# Shaping a nanobody against a RelE/ParE family toxin

The target is a RelE/ParE family toxin from a type II toxin-antitoxin system of Bacteroidota. The site spans helices and an adjoining strand, where hydrophobic side chains lie among lysines and acidic residues.

Target sequence: MSYDLILTDNFKKEAKKLLKKYASLKSELAELGELLQEDPTLGTSLGNEIFKIRLAVASKNKGKSGGMRVMYLARIINQKIYLFSIFDKSQQDSISQKEITEILKNENLL

Starting nanobody: EVQLVESGGGLVQAGGSLRLSCVASGIGAFVFRSAWYRQPPGNERDWVATISARRTYYADSVKGRFTVSRDNAKNTLYLQMNSLEPEDTATYYCWDFFSDIWGQGTLVTVSS

Numbering is sequential along each chain, with no antibody scheme. Every structure and binding outcome here is predicted, and none is measured. Each mutant is made from the best design so far, the reference, and compared with it. All replacements are in the binder.

## 1. R33T, A53G and R54S

Would this mutant outcompete the reference for the target?

Prediction: No, it would plausibly lose by a wide margin.

In the reference, Arg33 of CDR1 grazes the target's Asp4. In CDR2, Ala53 rests on the target's Ala30 and Glu34, and Arg54 forms a salt bridge with its Glu31. The mutant has no reliable pose. Removing positive charge beside acidic residues may contribute.

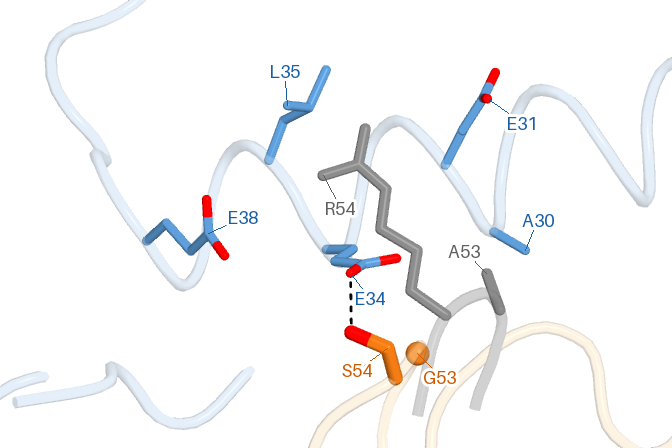
R54S and A53G near the target's Ala30, Glu31 and Glu34, with old side chains gray, new ones orange and target residues blue. Only one of the repeated predictions is pictured each time, with dashes for its possible hydrogen bonds; the description keeps to bonds found in a majority of the models.

## 2. S52V and D100E

Suppose the reference acquires these replacements: which way does binding move?

Prediction: Downward, most likely.

Ser52 in CDR2 hydrogen-bonds to the target's Glu34, which valine's side chain cannot do. Asp100 in CDR3 has no steady partner. The mutant's placement is uncertain, and the two effects cannot be separated.

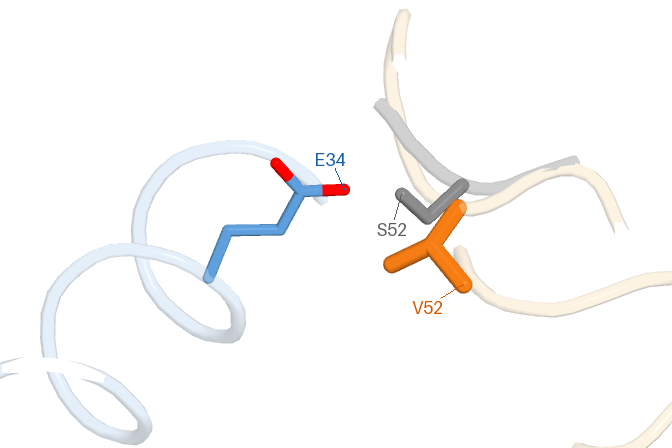
S52V beside the target's Glu34, with the mutant laid onto the earlier design's pose.

## 3. S52Y and F97S

What does this pair do to affinity?

Prediction: It lowers it.

Tyrosine keeps a hydroxyl at position 52 but carries it on a bulky ring. Serine removes the CDR3 ring that lies on the target's Leu5 and Leu7. Without a dependable pose, either could be responsible.

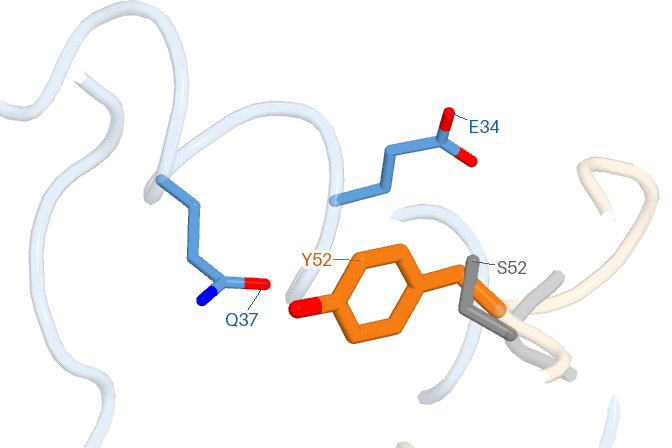
S52Y near the target's Glu34 and Gln37.

## 4. V31F

If the binder carried V31F, would it bind more strongly?

Prediction: No, binding would weaken.

Val31 of CDR1 nestles against the target's Leu19, Lys26 and Leu29. The mutant finds no convincing fit, so this spot may be too tight for a ring.

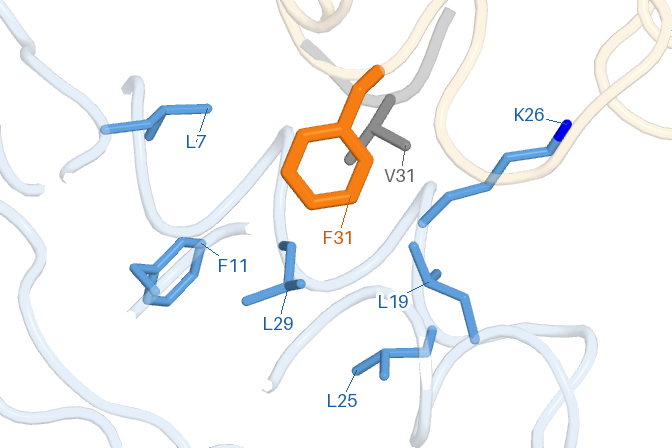
V31F among the target's Leu19, Lys26 and Leu29.

## 5. F32L and F97N

Do these replacements compromise binding?

Prediction: Yes, severely.

Phe32 of CDR1 reaches the target's Leu5, Leu7, Phe11, Leu29 and Ala30, while Phe97 shares the first two leucines. Both rings leave this hydrophobic patch together, and the mutant cannot be placed with confidence.

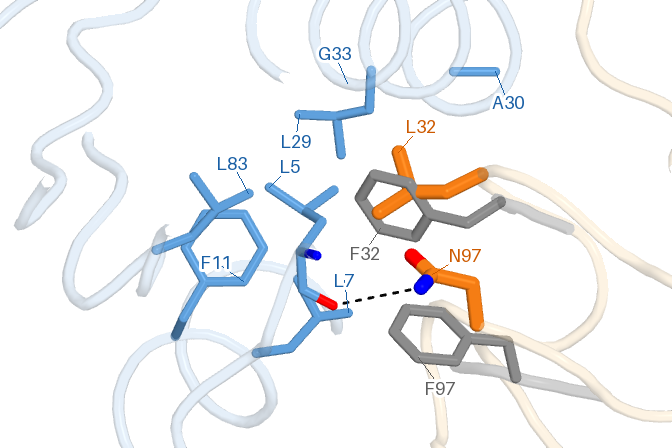
F32L and F97N by the target's Leu5, Leu7, Phe11 and Leu29.

## 6. F32L, R33T and F97N

Would this mutant beat the reference to the target?

Prediction: No, it would probably fall far behind.

Shortening Arg33, which only brushes the target's Asp4, does not rescue the previous pair. The pose remains unresolved.

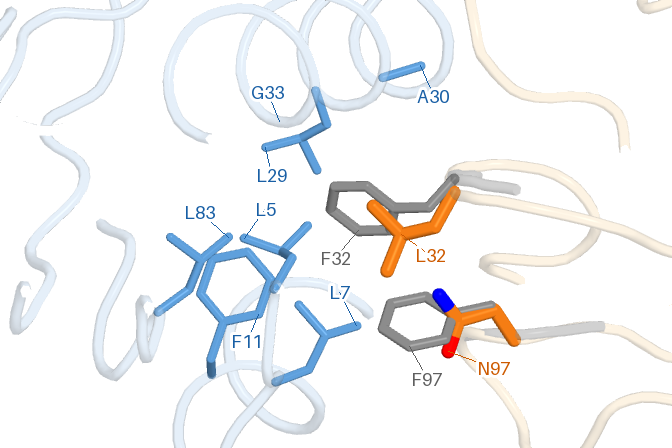
F32L and F97N near the target's Leu5 and Leu7, with the mutant laid onto the earlier design's pose.

## 7. G28F

If the reference acquires G28F, where does binding go?

Prediction: Probably nowhere; it stays about level.

Gly28 of CDR1 hardly reaches the target's Leu19, whereas phenylalanine covers it along with Lys16 and Lys20. The binder's Phe98 also gains Leu19, but its Val31 loses that contact and its Ala53 stops packing on the target's Glu34. Gains and losses may cancel, and the reference stays.

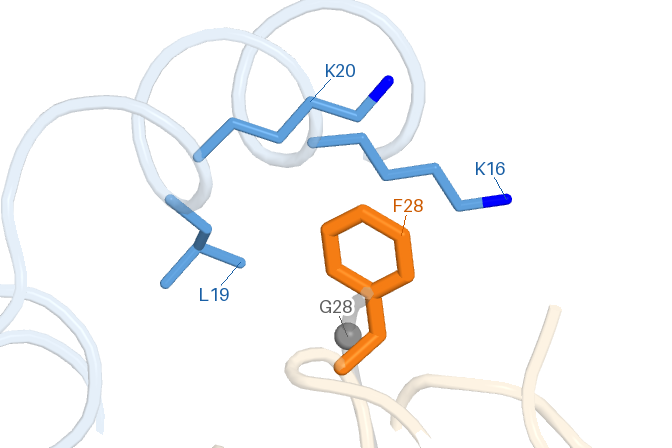
G28F against the target's Lys16, Leu19 and Lys20.

## 8. A53M, F97L and F98Q

How do these replacements affect affinity?

Prediction: They lower it sharply.

Phe98 of CDR3 lies on the target's Leu7, Lys12, Ala15 and Lys16, a largely nonpolar surface that includes the lysines' carbon chains. Glutamine may suit it poorly, but position 53 also grows, position 97 loses its ring, and no trustworthy pose emerges to apportion blame.

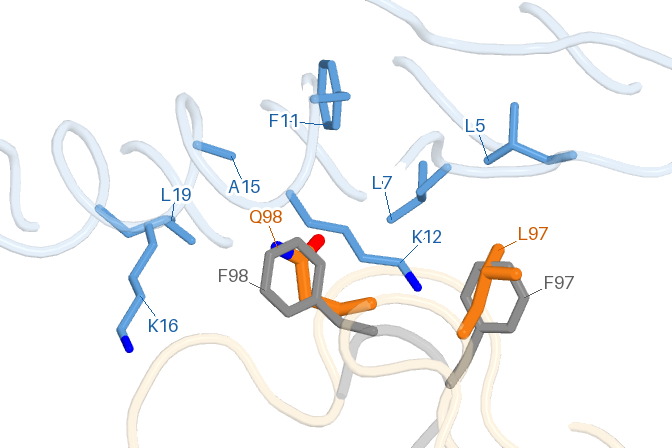
F98Q and F97L near the target's Leu5, Leu7, Lys12, Ala15 and Lys16.

## 9. F97N and D100S

Would carrying this pair strengthen binding?

Prediction: Yes, it would.

Asn97 only skims the target's Leu5 and Leu7, but Ser100 hydrogen-bonds to its Lys12, where Asp100 had no stable contact. The binder's Phe32 gains the target's Gly33, and Phe98 its Leu19, while Ala53 loses a backbone hydrogen bond to its Glu34. A ring at 97 thus seems dispensable, though neither replacement earns sole credit. This mutant becomes the reference.

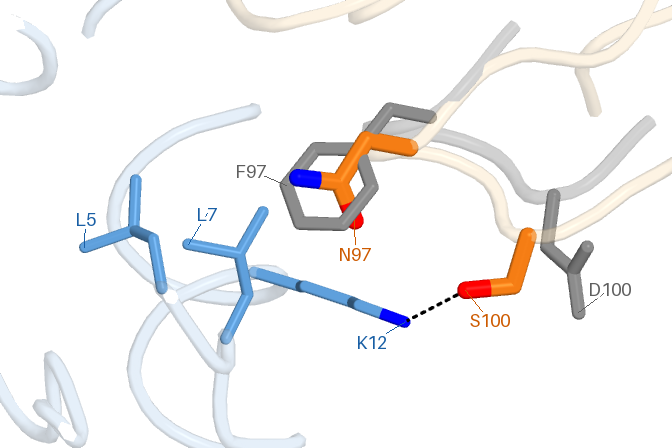
F97N and D100S beside the target's Leu5, Leu7 and Lys12.

## 10. R33T, S52V and A53G

Is binding compromised by this trio?

Prediction: Yes, badly.

In this reference, Arg33 and Ser52 both engage the target's Glu34, by salt bridge and hydrogen bond, and Ala53 touches its Ala30. The mutant discards all these side chains and has no secure pose.

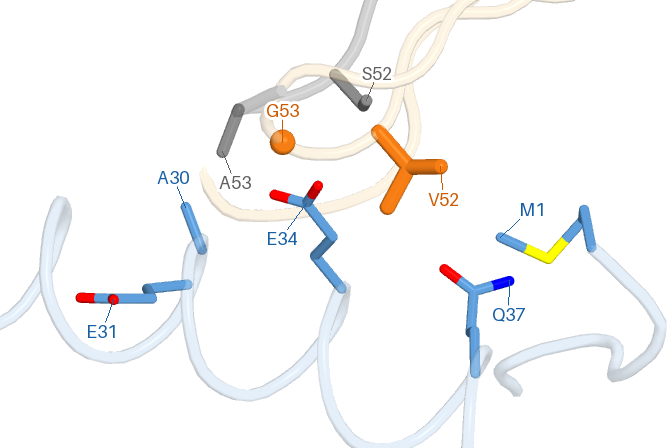
A53G and S52V near the target's Ala30, Glu34 and Gln37.

## 11. F32L and A53G

Would this mutant outcompete the reference?

Prediction: No, it would plausibly lose heavily.

Phe32 now spreads over the target's Leu5, Leu7, Phe11, Leu29, Gly33 and Leu83. Shrinking it together with Ala53 may leave gaps that nothing else fills here, although the mutant's position is too uncertain to tell.

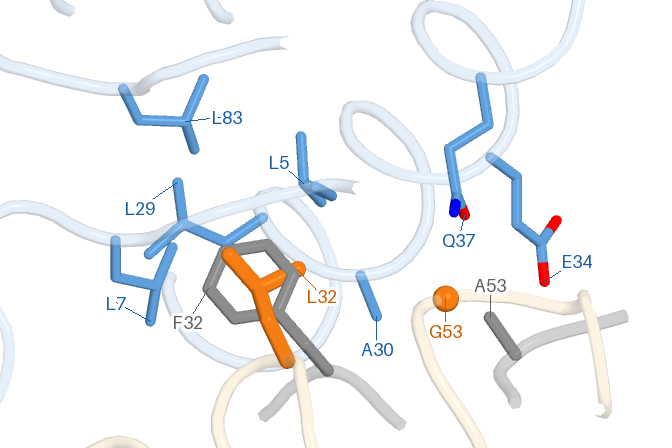
F32L and A53G near the target's Leu5, Leu7, Leu29 and Ala30.

## 12. S52V and Y57N

Suppose the reference takes on this pair: which way does binding move?

Prediction: Far downward, most likely.

The binder gives up the Ser52 hydroxyl that bonds to the target's Glu34, along with the ring of Tyr57, a CDR2 residue without lasting target contact. No clear pose results.

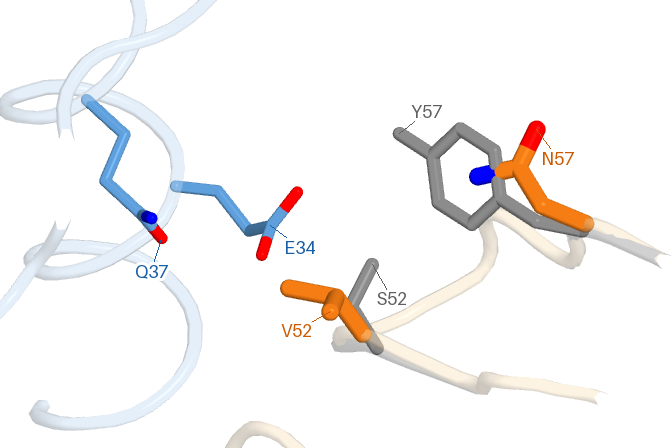
S52V and Y57N, with the target's Glu34 and Gln37 and the mutant laid onto the earlier design's pose.

## 13. S52V

What does S52V alone do to affinity?

Prediction: It lowers it greatly.

Valine by itself is enough to leave the pose in doubt. With these neighbours, the binder seems to depend on serine's hydrogen bond to the target's Glu34.

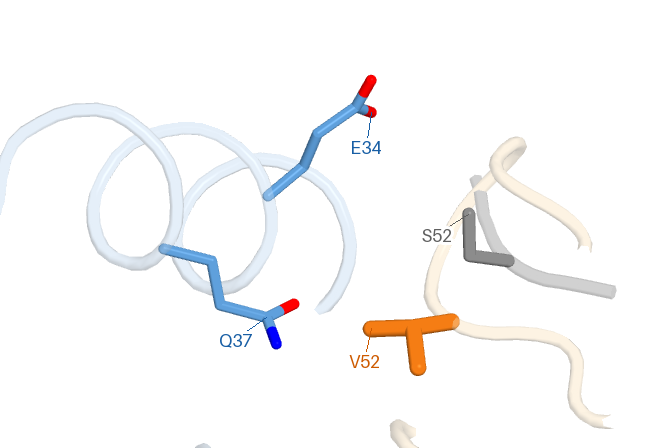
S52V beside the target's Glu34 and Gln37.

## 14. Y57N

If the binder carried only Y57N, would binding get stronger?

Prediction: Yes, it would strengthen.

Neither tyrosine nor asparagine holds onto the target, so the effect is presumably indirect. Arg33 now pairs with the target's Asp4, Ala53 regains its backbone bond to the target's Glu34, and Asn97 settles on its Leu7. Meanwhile Phe98 and Ser100 lose their hydrogen bonds to the target's Lys12. This mutant becomes the reference.

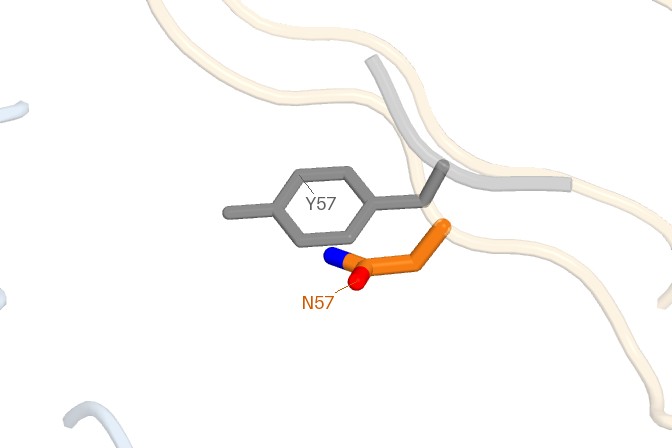
Y57N, with no target residue close enough to draw.

## 15. I27L

Does I27L compromise binding?

Prediction: Yes, it does.

Ile27 of CDR1 lies across the target's Lys16, Leu19 and Lys20, and leucine keeps only Lys20. The two are isomers, so the position of the branch probably matters.

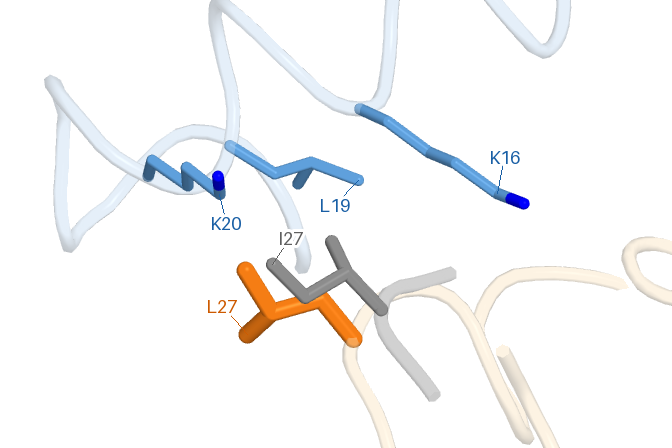
I27L by the target's Lys16, Leu19 and Lys20.

## 16. R54S

Would the R54S mutant win out over the reference?

Prediction: No, it would likely trail far behind.

Arg54 forms a salt bridge with the target's Glu31 and leans on its Glu34; serine holds neither. Ser100 recovers the target's Lys12, but Asn97 lets go of its Leu5 and Leu7. This single replacement suggests that the acidic helix face favors a long, positive side chain.

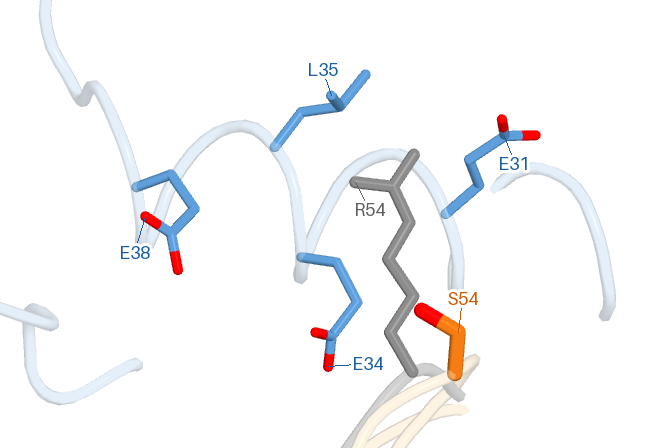
R54S near the target's Glu31 and Glu34.

## 17. F30L, F32L and R33T

If the reference acquires these CDR1 replacements, where does binding go?

Prediction: Steeply downward, most likely.

Position 30 just grazes the target's Lys26 either way. Leu32 retains only the target's Leu5 and Leu7, and Thr33 cannot form the salt bridge to its Asp4. In CDR2, Ser52 and Ala53 lose their hydrogen bonds to the target's Glu34, while Arg54 moves its salt bridge there from Glu31. The lost polar contacts may add up.

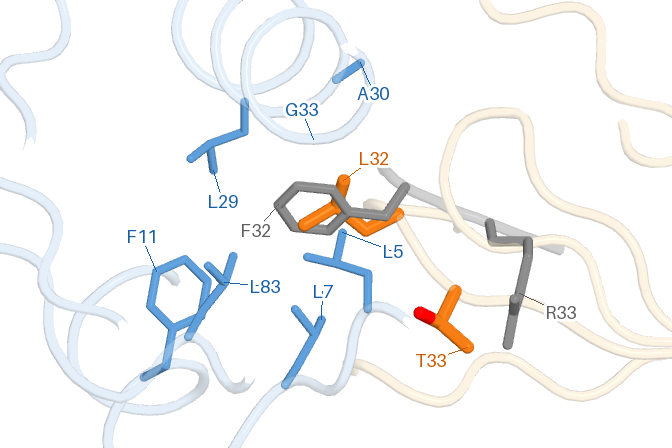
F32L and R33T near the target's Leu5, Leu7, Phe11 and Leu29.

## 18. F32L, S52V and A53G

What does this combination do to affinity?

Prediction: It raises it.

Leu32 again keeps only the target's Leu5 and Leu7, but Val52 joins it on Leu5 and makes a backbone hydrogen bond to the target's Gln37. Gly53 makes only glancing contact. Arg54 switches its salt bridge to the target's Glu34, and Arg55 newly engages its Ser2 and Tyr3, while Ile27 and Val31 each lose some packing.

Each replacement has appeared in losing mutants. Together, and with Asn57 present, they seem to let CDR2 settle toward the target's N-terminal strand. This mutant becomes the reference.

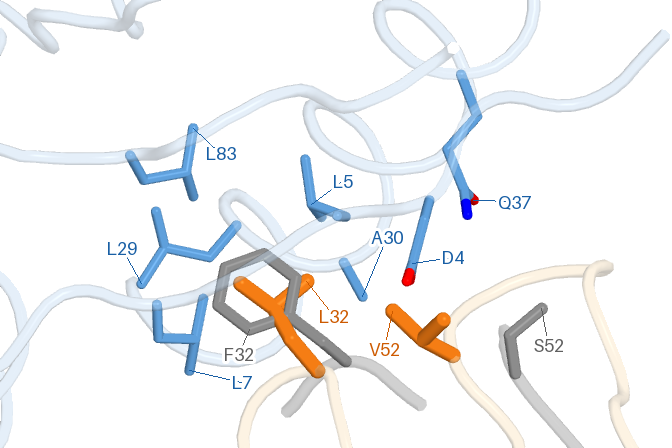
F32L and S52V near the target's Leu5, Leu7 and Gln37.

## 19. L32F and V52N

Would the binder hold on more strongly with this pair?

Prediction: No, binding would weaken greatly.

Phe32 recovers the target's Phe11, Leu29 and Leu83, and Val31 gains packing too. Yet polar Asn52 scarcely meets the target's Leu5 and Gln37, and Arg33 and Arg55 lose their hydrogen bonds to its backbone. The extra packing apparently cannot repay those losses, whichever replacement causes them.

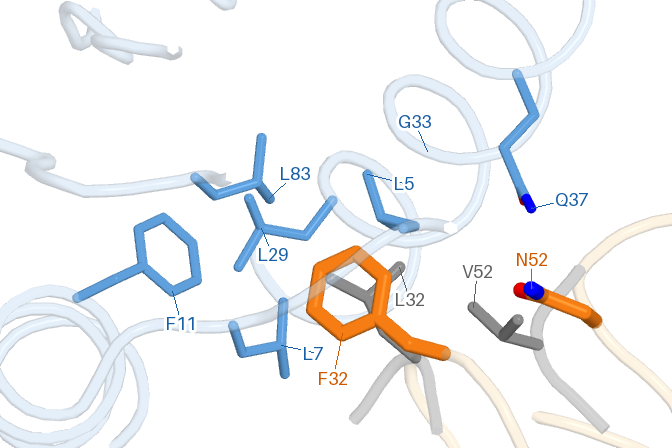
L32F and V52N near the target's Leu5, Phe11, Leu29 and Gln37.

## What the target wants from a binder

The best design is mutant 18, which carries F32L, S52V, A53G, Y57N, F97N and D100S. It has a confidently modelled interface and is predicted to bind far better than the starting nanobody.

Final sequence: EVQLVESGGGLVQAGGSLRLSCVASGIGAFVLRSAWYRQPPGNERDWVATIVGRRTNYADSVKGRFTVSRDNAKNTLYLQMNSLEPEDTATYYCWDNFSSIWGQGTLVTVSS

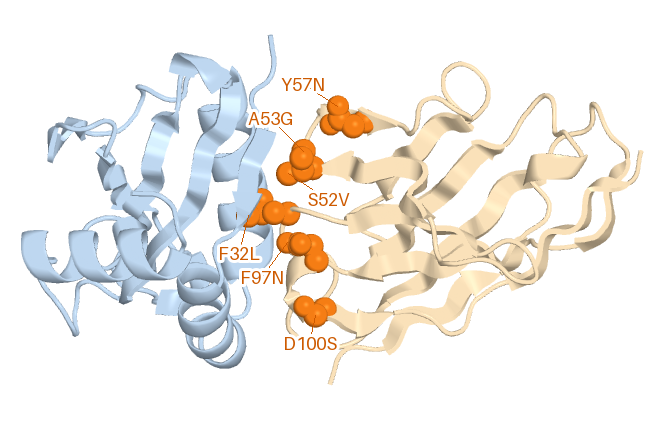
The whole final complex, with the target pale blue, the binder pale orange and side chains that differ from the start as orange spheres.

The predictions favor nonpolar side chains of the right shape: Ile27 on the target's Leu19 and Lys20, Val31 on its Lys26, and Phe98 between its Leu7 and Leu19. The target's Leu5 takes Leu32 and Val52, which are favored as a set with Gly53.

Around this packing, the modelled interface uses arginines: Arg33 for the target's Asp4, Arg54 for its Glu34, and Arg55 along its N-terminus. The binder's Ala29 backbone and framework Asn75 hydrogen-bond to the target's Lys26. Asn57 is favored without direct contact, and Asn97 with Ser100 as a pair.

The predictions argue against leucine at 27, phenylalanine at 31, serine at 54, and valine at 52 on its own. Every mutant lacking Arg33 or Phe98 also fares poorly, though always alongside other replacements. Added bulk alone brings no predicted gain here, so each side chain is best judged with its neighbours.